Interviewer: The target is a conjugal transfer protein from Gammaproteobacteria: MKRKLALIAVTAILSIQPAHAKDACKTVLCMAGMVQGAGVVSGCSGAVGDYFSIIKFKNGKFSPSRTASARGSFLNSCPSHSGWASTINSQYGRMRSFGF

The starting antibody Fv is: VH: QVQLQQSDAELVKPGASVKISCKASGYTLTVFAMHWVKQKPEQGLEWIGYIFAGKGEIKYNEKFKGKATLTADKSSSTAYMQLNSLTSEDSAVYFCKMSVENYWGQGTTLTVSS VL: DIVMTQSQKFMSTSLGNRVSVTCKASQNVDELVAWFQQKPGQSPKTLIYSADVRASGVPDRFTGSGSGTDFTLTINNVQSEDLAEYFCQQYYDDPATFGGGTKLEIK

Predicted structure:
């Protein structure tokens, strides 16, 4: 009895991984700290950076409204945000993170 | 609570160089950019450039290329601006400012006088 | 470079009044304008960004408006601590540029 799974042709599987996976619930916690005046507390640099790295453009120029929408969608993906997503986003959602 | 503390006022002669520091306490330089701004008495503000130490990114206003050099030391949370070949036109107050929050340094007065 | 023009260098008002500080850009800057307050001997303080968003801790009597080329900072119910110089700034194109400032005083 011959198991004829012929030698499987080598398949090249290309995986595209994001460079950094974002954690919306950690970002909610860290950004709530910023709203409350604590700045960027220990362990929060990556999560705060994740929020501000979301930047949207219109016609090649920074778009505050599109940026706020995208940041809001990100924070709202945390099911336990307890209303903090809207509070965070009202203060920071339209802010350009690397501009003046 | 984040504070930006700048180095003391400088009185220097033309042709010299000066290095102004801006130390961030309660925050590291890895998340936000540090901007530098020039203000002459009774005149407007001019943007010099920014350094984002977390990404190794530096950008200058073309007017200040060759005049200003921006650096940072992440371990001490300190940004620096060096001004070269000083003339009386460089006499001003210089501010550092963090890119996201309303945090400004107290200003460093530079007087270039012969 | 984009020129930001504040045509009034000085403005005078009374406590409790409403004042408007204007700023005109030499070309369209969308809503990418900030307003700063600077008291004598102090650092500037951000009041408004994105034309109409108050920065953290700024009283709601400060409002911003405008888009394109014409921008206004409105101070309602002027208080004694509002005596300062006010600057607009565009950050639409590099380099970011500031208006020449408007000094507000109370008579």
């Amino acid at each position: 009895m011959k198991r004829k799974l012929a030698l499987i042709a080598v398949t090249a599987i290309l995986s595209i991984q994001p460079a950094h996976a974002k954690d919306a619930c950690k970002t909610v916690l860290c950004m709530a700290g910023m709203v409350q005046g604590a700045g960027v507390v220990s362990g929060c640099s990556g999560a705060v950076g994740d929020y501000f790295s979301i930047i949207k453009f219109k016609n090649g120029k920074f778009s505050p409204s599109r940026t706020a929408s995208a940041r809001g969608s990100f924070l709202n993906s945390c099911p336990s945000h307890s209303g903090w997503a809207s509070t965070i986003n009202s203060q920071y959602g339209r802010m350009r993170s690397f501009g003046f | 609570q984040v504070q930006l503390q700048q180095s003391d006022a400088e009185l220097v002669k033309p042709g010299a160089s000066v290095k102004i520091s801006c130390k961030a306490s309660g925050y590291t330089l890895t998340v936000f950019a540090m901007h530098w701004v020039k203000q002459k008495p009774e005149q407007g503000l001019e943007w010099i450039g920014y350094i984002f130490a977390g990404k190794g990114e530096i950008k200058y206003n073309e007017k200040f290329k060759g005049k200003a050099t921006l650096t940072a030391d992440k371990s001490s949370s300190t940004a620096y601006m060096q001004l070269n070949s000083l003339t009386s036109e460089d006499s001003a107050v210089y501010f550092c400012k963090m890119s996201v929050e309303n945090y400004w340094g107290q200003g460093t007065t530079l007087t270039v006088s012969s | 470079d984009i020129v930001m023009t504040q045509s009034q260098k000085f403005m005078s008002t009374s406590l409790g009044n409403r004042v408007s500080v204007t700023c005109k850009a030499s070309q369209n800057v969308d809503e990418l304008v900030a307003w700063f307050q600077q008291k004598p001997g102090q650092s500037p303080k951000t009041l408004i960004y994105s034309a109409d968003v108050r920065a953290s801790g700024v009283p709601d009597r400060f409002t911003g408006s405008g888009s394109g080329t014409d921008f206004t900072l409105t101070i309602n119910n002027v208080q004694s601590e509002d005596l300062a110089e006010y600057f607009c700034q565009q950050y639409y194109d590099d380099p970011a540029t500031f208006g020449g400032g408007t000094k507000l005083e109370i008579k």

Designer: Every structure and outcome here is computed, and none has been confirmed by experiment.

Interviewer: Numbering each chain sequentially, what does light p.Tyr92Asp in CDR-L3 do?

Designer: Predicted affinity falls. The tyrosine rests against target Lys61. Aspartate forms a salt bridge with that lysine, as does light Asp30, but light Asp93 loses its own, and light Ser50 loses a backbone hydrogen bond to target Arg94. The extra charge seems mostly to reshuffle the lysine's partners.

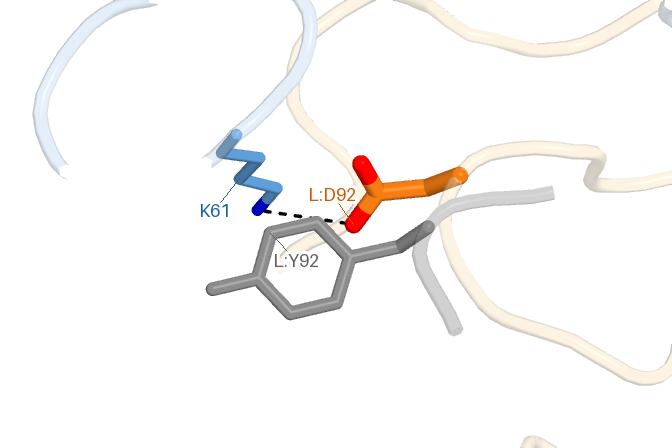
Light p.Tyr92Asp beside target Lys61, with the old side chain gray, the new one orange and the target blue. The close-ups each come from a single predicted structure, whose polar contacts are dashed; the text follows the consensus of the predictions, so the two can differ.

Interviewer: What about light p.Leu32Glu in CDR-L1?

Designer: It is predicted to bind far worse. The leucine lies against target Phe62 and Pro64, while the glutamate design cannot be placed reliably on the target. A charge is probably unwelcome on that nonpolar patch.

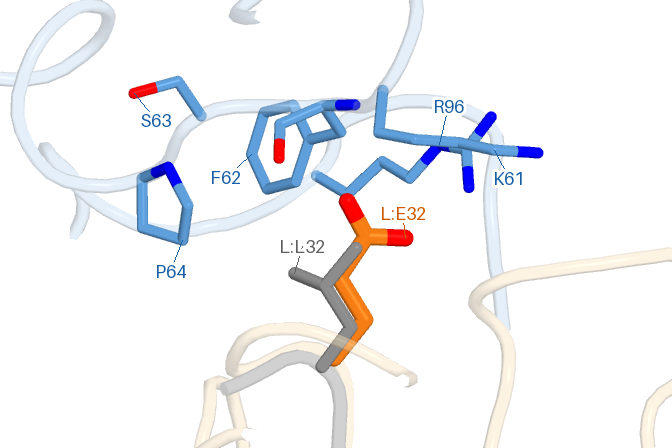
Light p.Leu32Glu laid onto the baseline pose, near target Phe62, Pro64 and Arg96.

Interviewer: How does heavy p.Val100Tyr in CDR-H3 fare?

Designer: It is a poorer predicted binder. Valine nestles among target Phe52, Tyr92, Met95 and Ser97. Tyrosine reaches target Met34 and hydrogen-bonds to target Tyr92, but gives up the others, and light Tyr91 loses its backbone hydrogen bond to target Arg96. I infer that a compact side chain fits here more snugly.

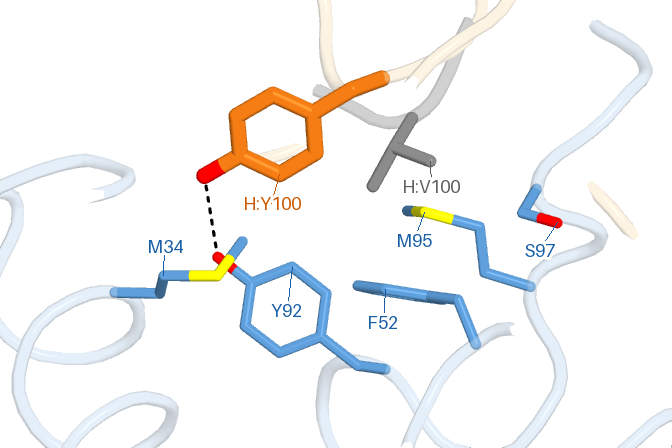
Heavy p.Val100Tyr among target Met34, Phe52, Tyr92, Met95 and Ser97.

Interviewer: And light p.Leu32Phe?

Designer: Predicted affinity falls sharply. No dependable binding mode replaces leucine's fit against target Phe62 and Pro64. Phenylalanine is nonpolar too, so size or shape apparently matters as well as charge.

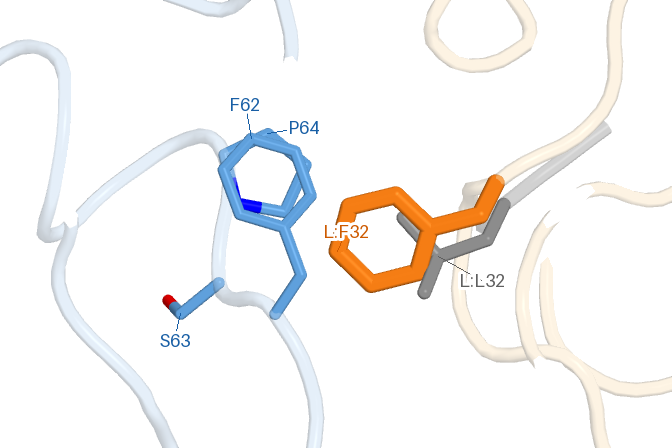
Light p.Leu32Phe laid onto the baseline pose, beside target Phe62, Ser63 and Pro64.

Interviewer: What happens with light p.Ala55Leu in CDR-L2?

Designer: It is expected to help, and this design becomes the baseline. Neither residue makes lasting contact with the target. Nearby, light Ser50 shifts a hydrogen bond from the backbone of target Arg94 to its side chain. Leucine may settle the loop, but the contacts do not really explain the gain.

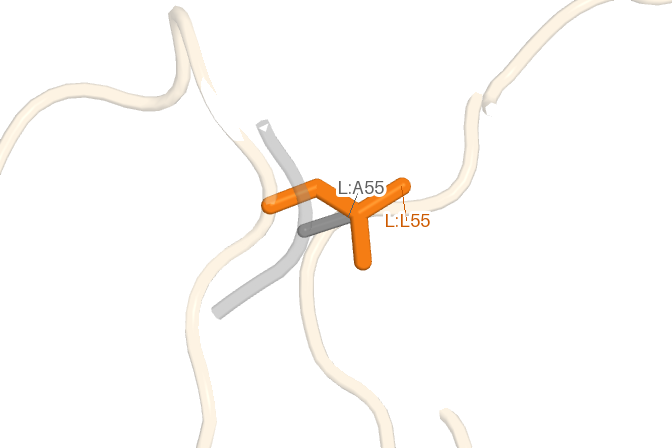
Light p.Ala55Leu, with no target residue close enough to draw.

Interviewer: What comes of heavy p.Tyr50Gln + light p.Asp52Ser, in CDR-H2 and CDR-L2?

Designer: The pair is expected to hurt badly. In the baseline, heavy Tyr50 leans on target Phe98 and light Asp52 forms a salt bridge with target Arg94. The replacements remove both the ring and the charge, and the predicted arrangement becomes unreliable. I cannot say which matters more.

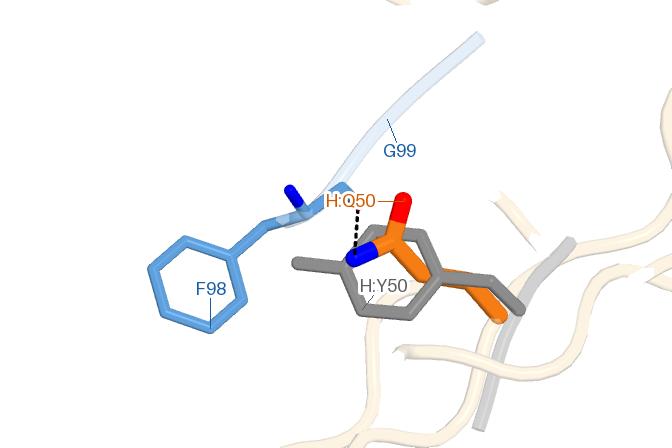
Heavy p.Tyr50Gln near target Phe98 and Gly99.

Interviewer: What does light p.Asp93Asn do in CDR-L3?

Designer: Predicted affinity is essentially unchanged, so the baseline stays. The salt bridge to target Lys61 becomes a hydrogen bond. A neutral polar partner appears to serve that lysine about as well as a charged one.

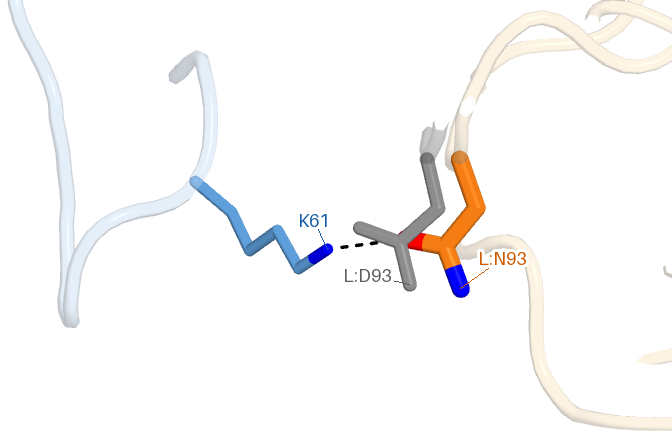
Light p.Asp93Asn beside target Lys61.

Interviewer: And light p.Ser56Ile in CDR-L2?

Designer: Predicted affinity rises, and the isoleucine joins Leu55 in the baseline. Serine only grazes target Gln91 by this stage. Isoleucine sits against both Gln91 and Val35 of the target, and the backbone of light Arg54 gains a hydrogen bond to that glutamine. The larger nonpolar side chain probably covers helical surface that serine leaves open.

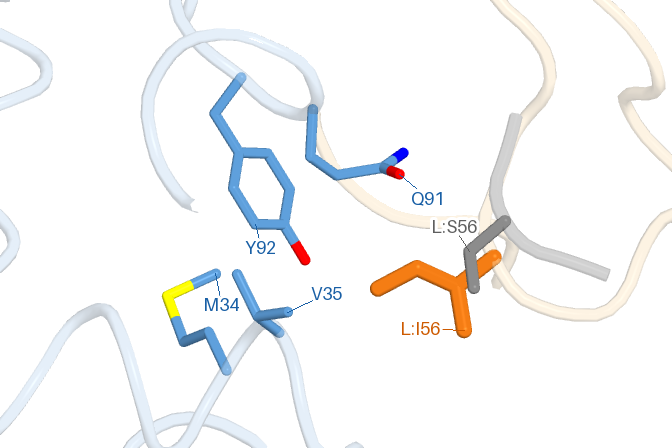
Light p.Ser56Ile near target Met34, Val35, Gln91 and Tyr92.

Interviewer: What about light p.Tyr49Phe, in the framework just before CDR-L2?

Designer: That design is predicted to bind worse. The ring still meets target Arg94 and Met95, but without the hydroxyl there is no hydrogen bond to the backbone of target Gln91. Light Arg54 also loses its bond to Gln91, so the hydroxyl seems to help hold this stretch in place.

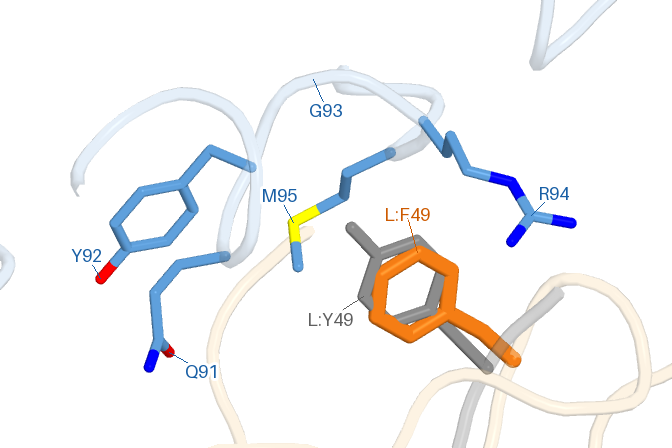
Light p.Tyr49Phe beside target Gln91, Arg94 and Met95.

Interviewer: Suppose the design is light p.Tyr49Phe + p.Ser50Glu?

Designer: Predicted affinity decreases steeply, further than with the phenylalanine alone. In the baseline, light Ser50 hydrogen-bonds to target Arg94 through both backbone and side chain; with the pair, no trustworthy complex emerges. Glutamate might seem a natural partner for arginine, but it probably crowds this spot, at least alongside light Phe49.

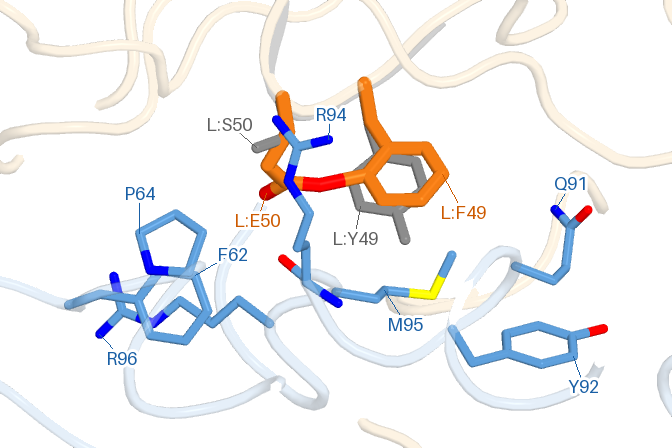
Light p.Tyr49Phe + p.Ser50Glu laid onto the baseline pose, near target Gln91, Arg94 and Met95.

Interviewer: How does light p.Val53His in CDR-L2 turn out?

Designer: It is a much poorer predicted binder. Valine only brushes target Ser90, Gln91 and Arg94. Histidine presses against Arg94, whose salt bridge switches from light Asp52 to light Glu31. Light Leu55 now reaches target Met95, but light Arg54 loses its bond to target Gln91, and heavy Phe32 parts from target Val48. The ring may be disturbing an arginine that is already well held.

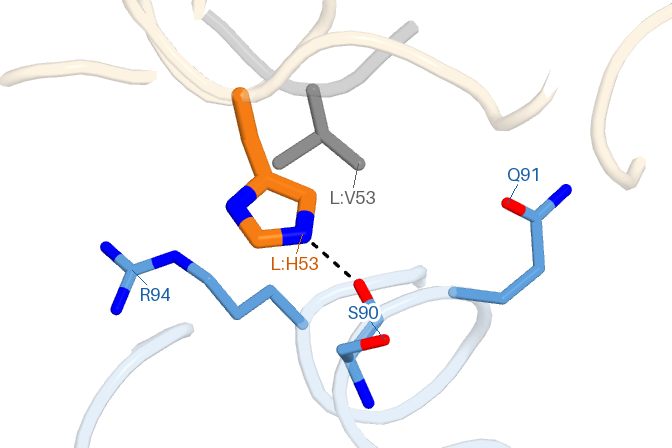
Light p.Val53His beside target Ser90, Gln91 and Arg94.

Interviewer: What follows from heavy p.Ser99Asn in CDR-H3?

Designer: Predicted affinity holds about level, and the baseline is kept. Serine hydrogen-bonds to the backbone of target Ser97 and touches target Phe98. Asparagine bonds to the backbone of target Arg96 instead, while heavy Ala33 pairs backbone to backbone with target Ser97. Heavy Val37, Val100 and Glu101 give up some packing, so gains and losses seem to cancel.

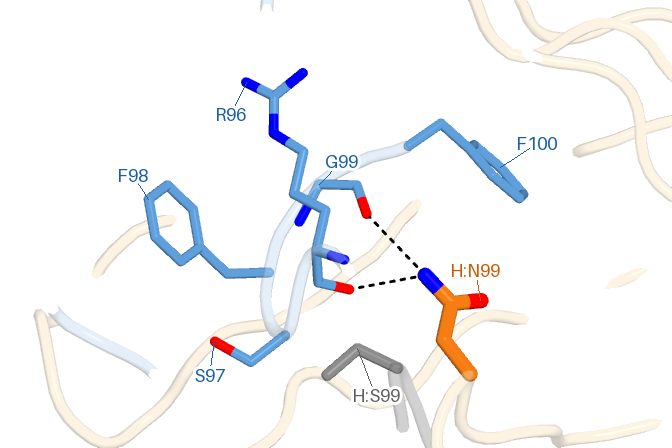
Heavy p.Ser99Asn along target Arg96 to Phe100.

Interviewer: And light p.Asp52Glu + p.Gln89Arg, in CDR-L2 and CDR-L3?

Designer: Together they are expected to hurt. The glutamate keeps the salt bridge to target Arg94, and light Glu31 joins in. The new arginine retains glutamine's contact with target Phe100 and hydrogen-bonds to its backbone, while heavy Glu101 loses packing against target Tyr92. Placing a long, charged side chain between the antibody chains could be costly, but neither replacement is isolated, and the contacts give no clear explanation.

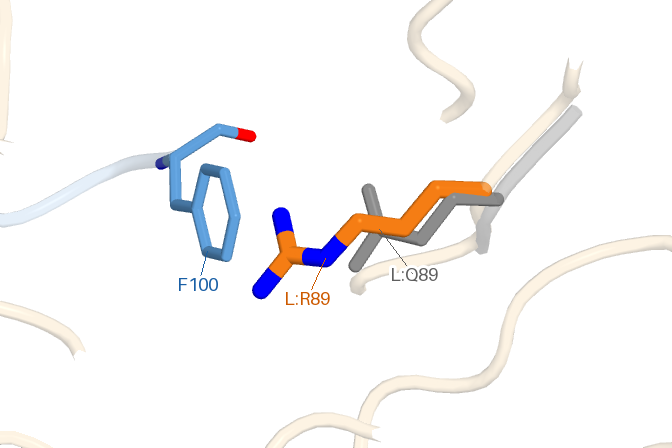
Light p.Gln89Arg beside target Phe100.

Interviewer: What does light p.Leu32Trp do?

Designer: Predicted affinity falls a long way. Leucine's contacts with target Phe62 and Pro64 again give way to an uncertain placement. With glutamate, phenylalanine and tryptophan all faring this way, the site seems to need a nonpolar side chain of modest size.

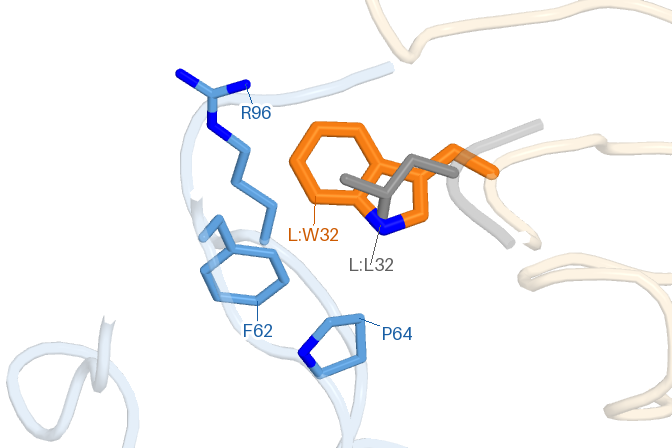
Light p.Leu32Trp near target Phe62, Pro64 and Arg96.

Interviewer: What about heavy p.His35Ile + p.Glu101Met, in CDR-H1 and CDR-H3?

Designer: This is a better predicted binder, and both replacements enter the baseline. Isoleucine keeps histidine's contacts with target Gly99 and Phe100, without the hydrogen bond to the backbone of target Phe98. Methionine stays against target Met34 but drops glutamate's packing and hydrogen bond with target Tyr92. Target Phe100 trades heavy Val37, heavy Trp47 and light Gln89 for light Ala34 and Tyr49. Nonpolar side chains may suit these greasy surroundings enough to outweigh the lost bonds, though I cannot credit either alone.

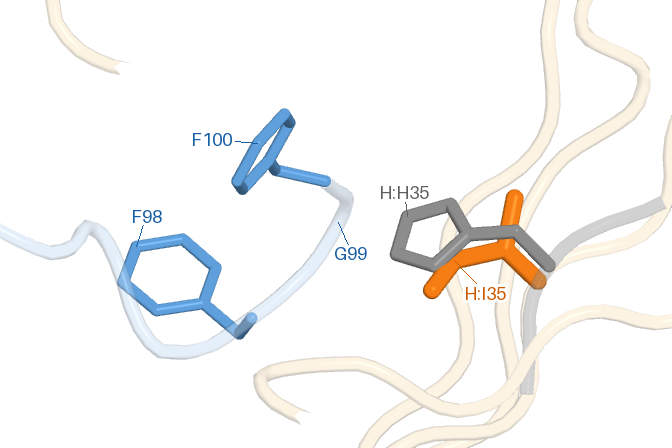
Heavy p.His35Ile beside target Phe98, Gly99 and Phe100.

Interviewer: From there, how does heavy p.Ile35Leu + light p.Tyr91Gln do?

Designer: Predicted affinity decreases. Leucine touches target Gly99 and Phe100 as isoleucine does. In CDR-L3, glutamine keeps the backbone hydrogen bond to target Arg96 and the contact with target Phe100, but lacks the ring's packing against the arginine. Heavy Phe52 lets go of target Phe98, heavy Ser99 loses its bond to target Ser97, and light Ala96 replaces Ala34 against target Phe100. Either replacement could be loosening the hold on the target's tail.

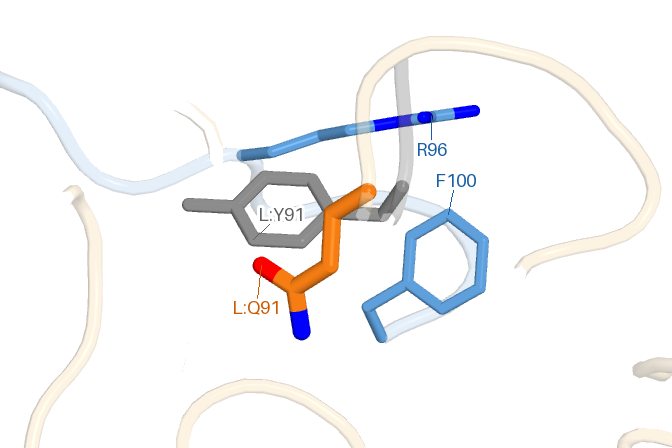
Light p.Tyr91Gln beside target Arg96 and Phe100.

Interviewer: And heavy p.Tyr50Pro in CDR-H2?

Designer: It is predicted to bind about equally well, so the baseline stands. Tyrosine touches target Phe98 and Gly99, proline only Phe98. Heavy Glu57 also comes to meet Phe98, and light Gln89 returns to target Phe100, perhaps compensating. An aromatic ring seems dispensable here in this baseline.

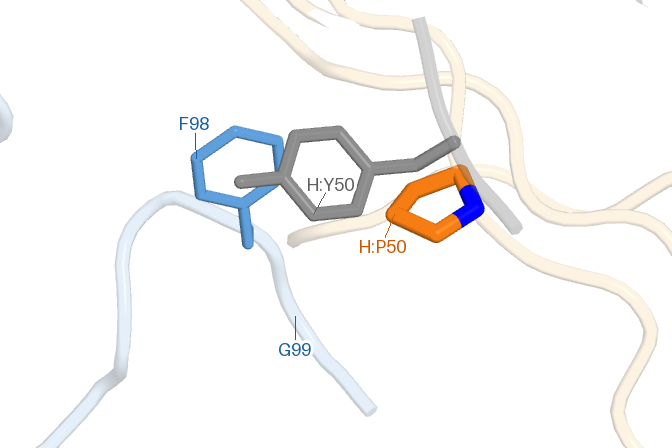
Heavy p.Tyr50Pro beside target Phe98 and Gly99.

Interviewer: What happens with heavy p.Phe32Ile + light p.Ser50Thr, in CDR-H1 and CDR-L2?

Designer: The design is predicted to bind much worse. Heavy Phe32 nestles against target Val40, Val48 and Phe52, whereas isoleucine only skims the latter pair. Threonine still touches target Arg94, but exchanges serine's hydrogen bonds for a bond to the arginine's backbone. Heavy Val31 slides from target Ser45 and Val48 to Gly49, heavy Val2 and Tyr27 find new contacts, and heavy Val100 leaves target Tyr92. The heavy chain appears to shift, though either replacement could be responsible for the drop.

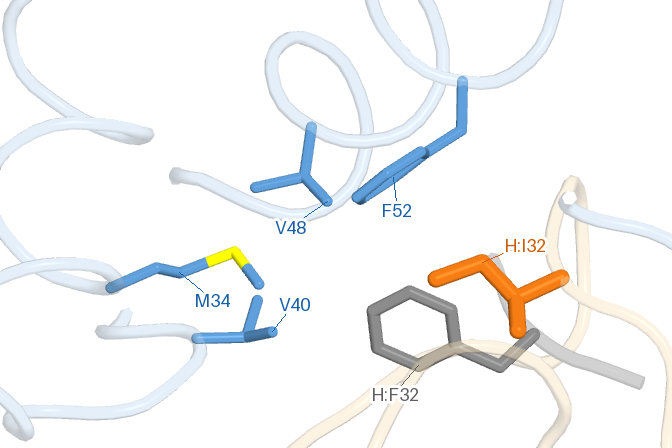
Heavy p.Phe32Ile near target Met34, Val40, Val48 and Phe52.

Interviewer: Which design comes out best overall?

Designer: The one carrying light p.Ala55Leu + p.Ser56Ile and heavy p.His35Ile + p.Glu101Met. Its interface is confidently modelled, and its predicted affinity is far above that of the start.

Its sequence is: VH: QVQLQQSDAELVKPGASVKISCKASGYTLTVFAMIWVKQKPEQGLEWIGYIFAGKGEIKYNEKFKGKATLTADKSSSTAYMQLNSLTSEDSAVYFCKMSVMNYWGQGTTLTVSS VL: DIVMTQSQKFMSTSLGNRVSVTCKASQNVDELVAWFQQKPGQSPKTLIYSADVRLIGVPDRFTGSGSGTDFTLTINNVQSEDLAEYFCQQYYDDPATFGGGTKLEIK

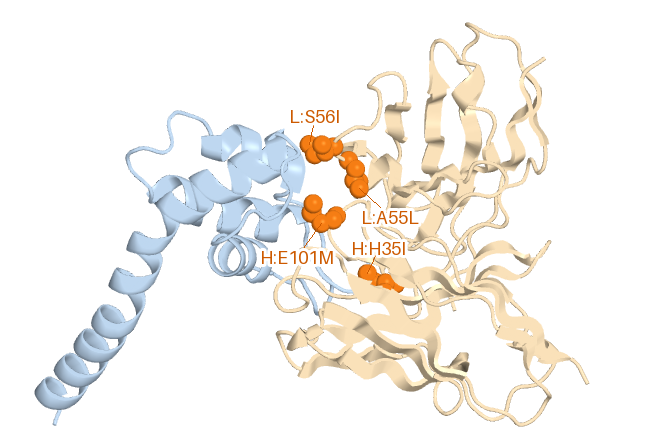
The final complex, with the target pale blue, the binder pale orange and the side chains that differ from the start as orange spheres.

Interviewer: So what does this target want from a binder?

Designer: The predictions favor a largely nonpolar cradle for the target's tail, Phe98 to Phe100, lined by heavy Ile35, Tyr50 and Phe52 and light Ala34, Thr46, Tyr49 and Tyr91. They also favor hydrophobic cover for the target's helices: compact heavy Val100 against Phe52, Tyr92 and Met95, heavy Phe32 against Val48 and Phe52, heavy Met101 against Met34, and light Ile56 against Val35 and Gln91. Light Leu55 is favored without steady contact. The support for heavy Phe32, Ile35 and Met101 and light Tyr91 comes only from paired replacements.

The favored polar contacts center on target Gln91 and Arg94. That means keeping the hydroxyl of light Tyr49 and, with less direct evidence, a small Ser50 and an acidic Asp52 in the same chain. Light position 93 and heavy position 99 tolerate asparagine, and heavy position 50 tolerates proline.

The predictions argue against glutamate or aromatic rings in place of light Leu32, against histidine at light 53 or tyrosine at heavy 100, and against trading light Tyr92 for another acid near target Lys61. Across these designs, a snug fit tends to count for more than a new salt bridge or hydrogen bond.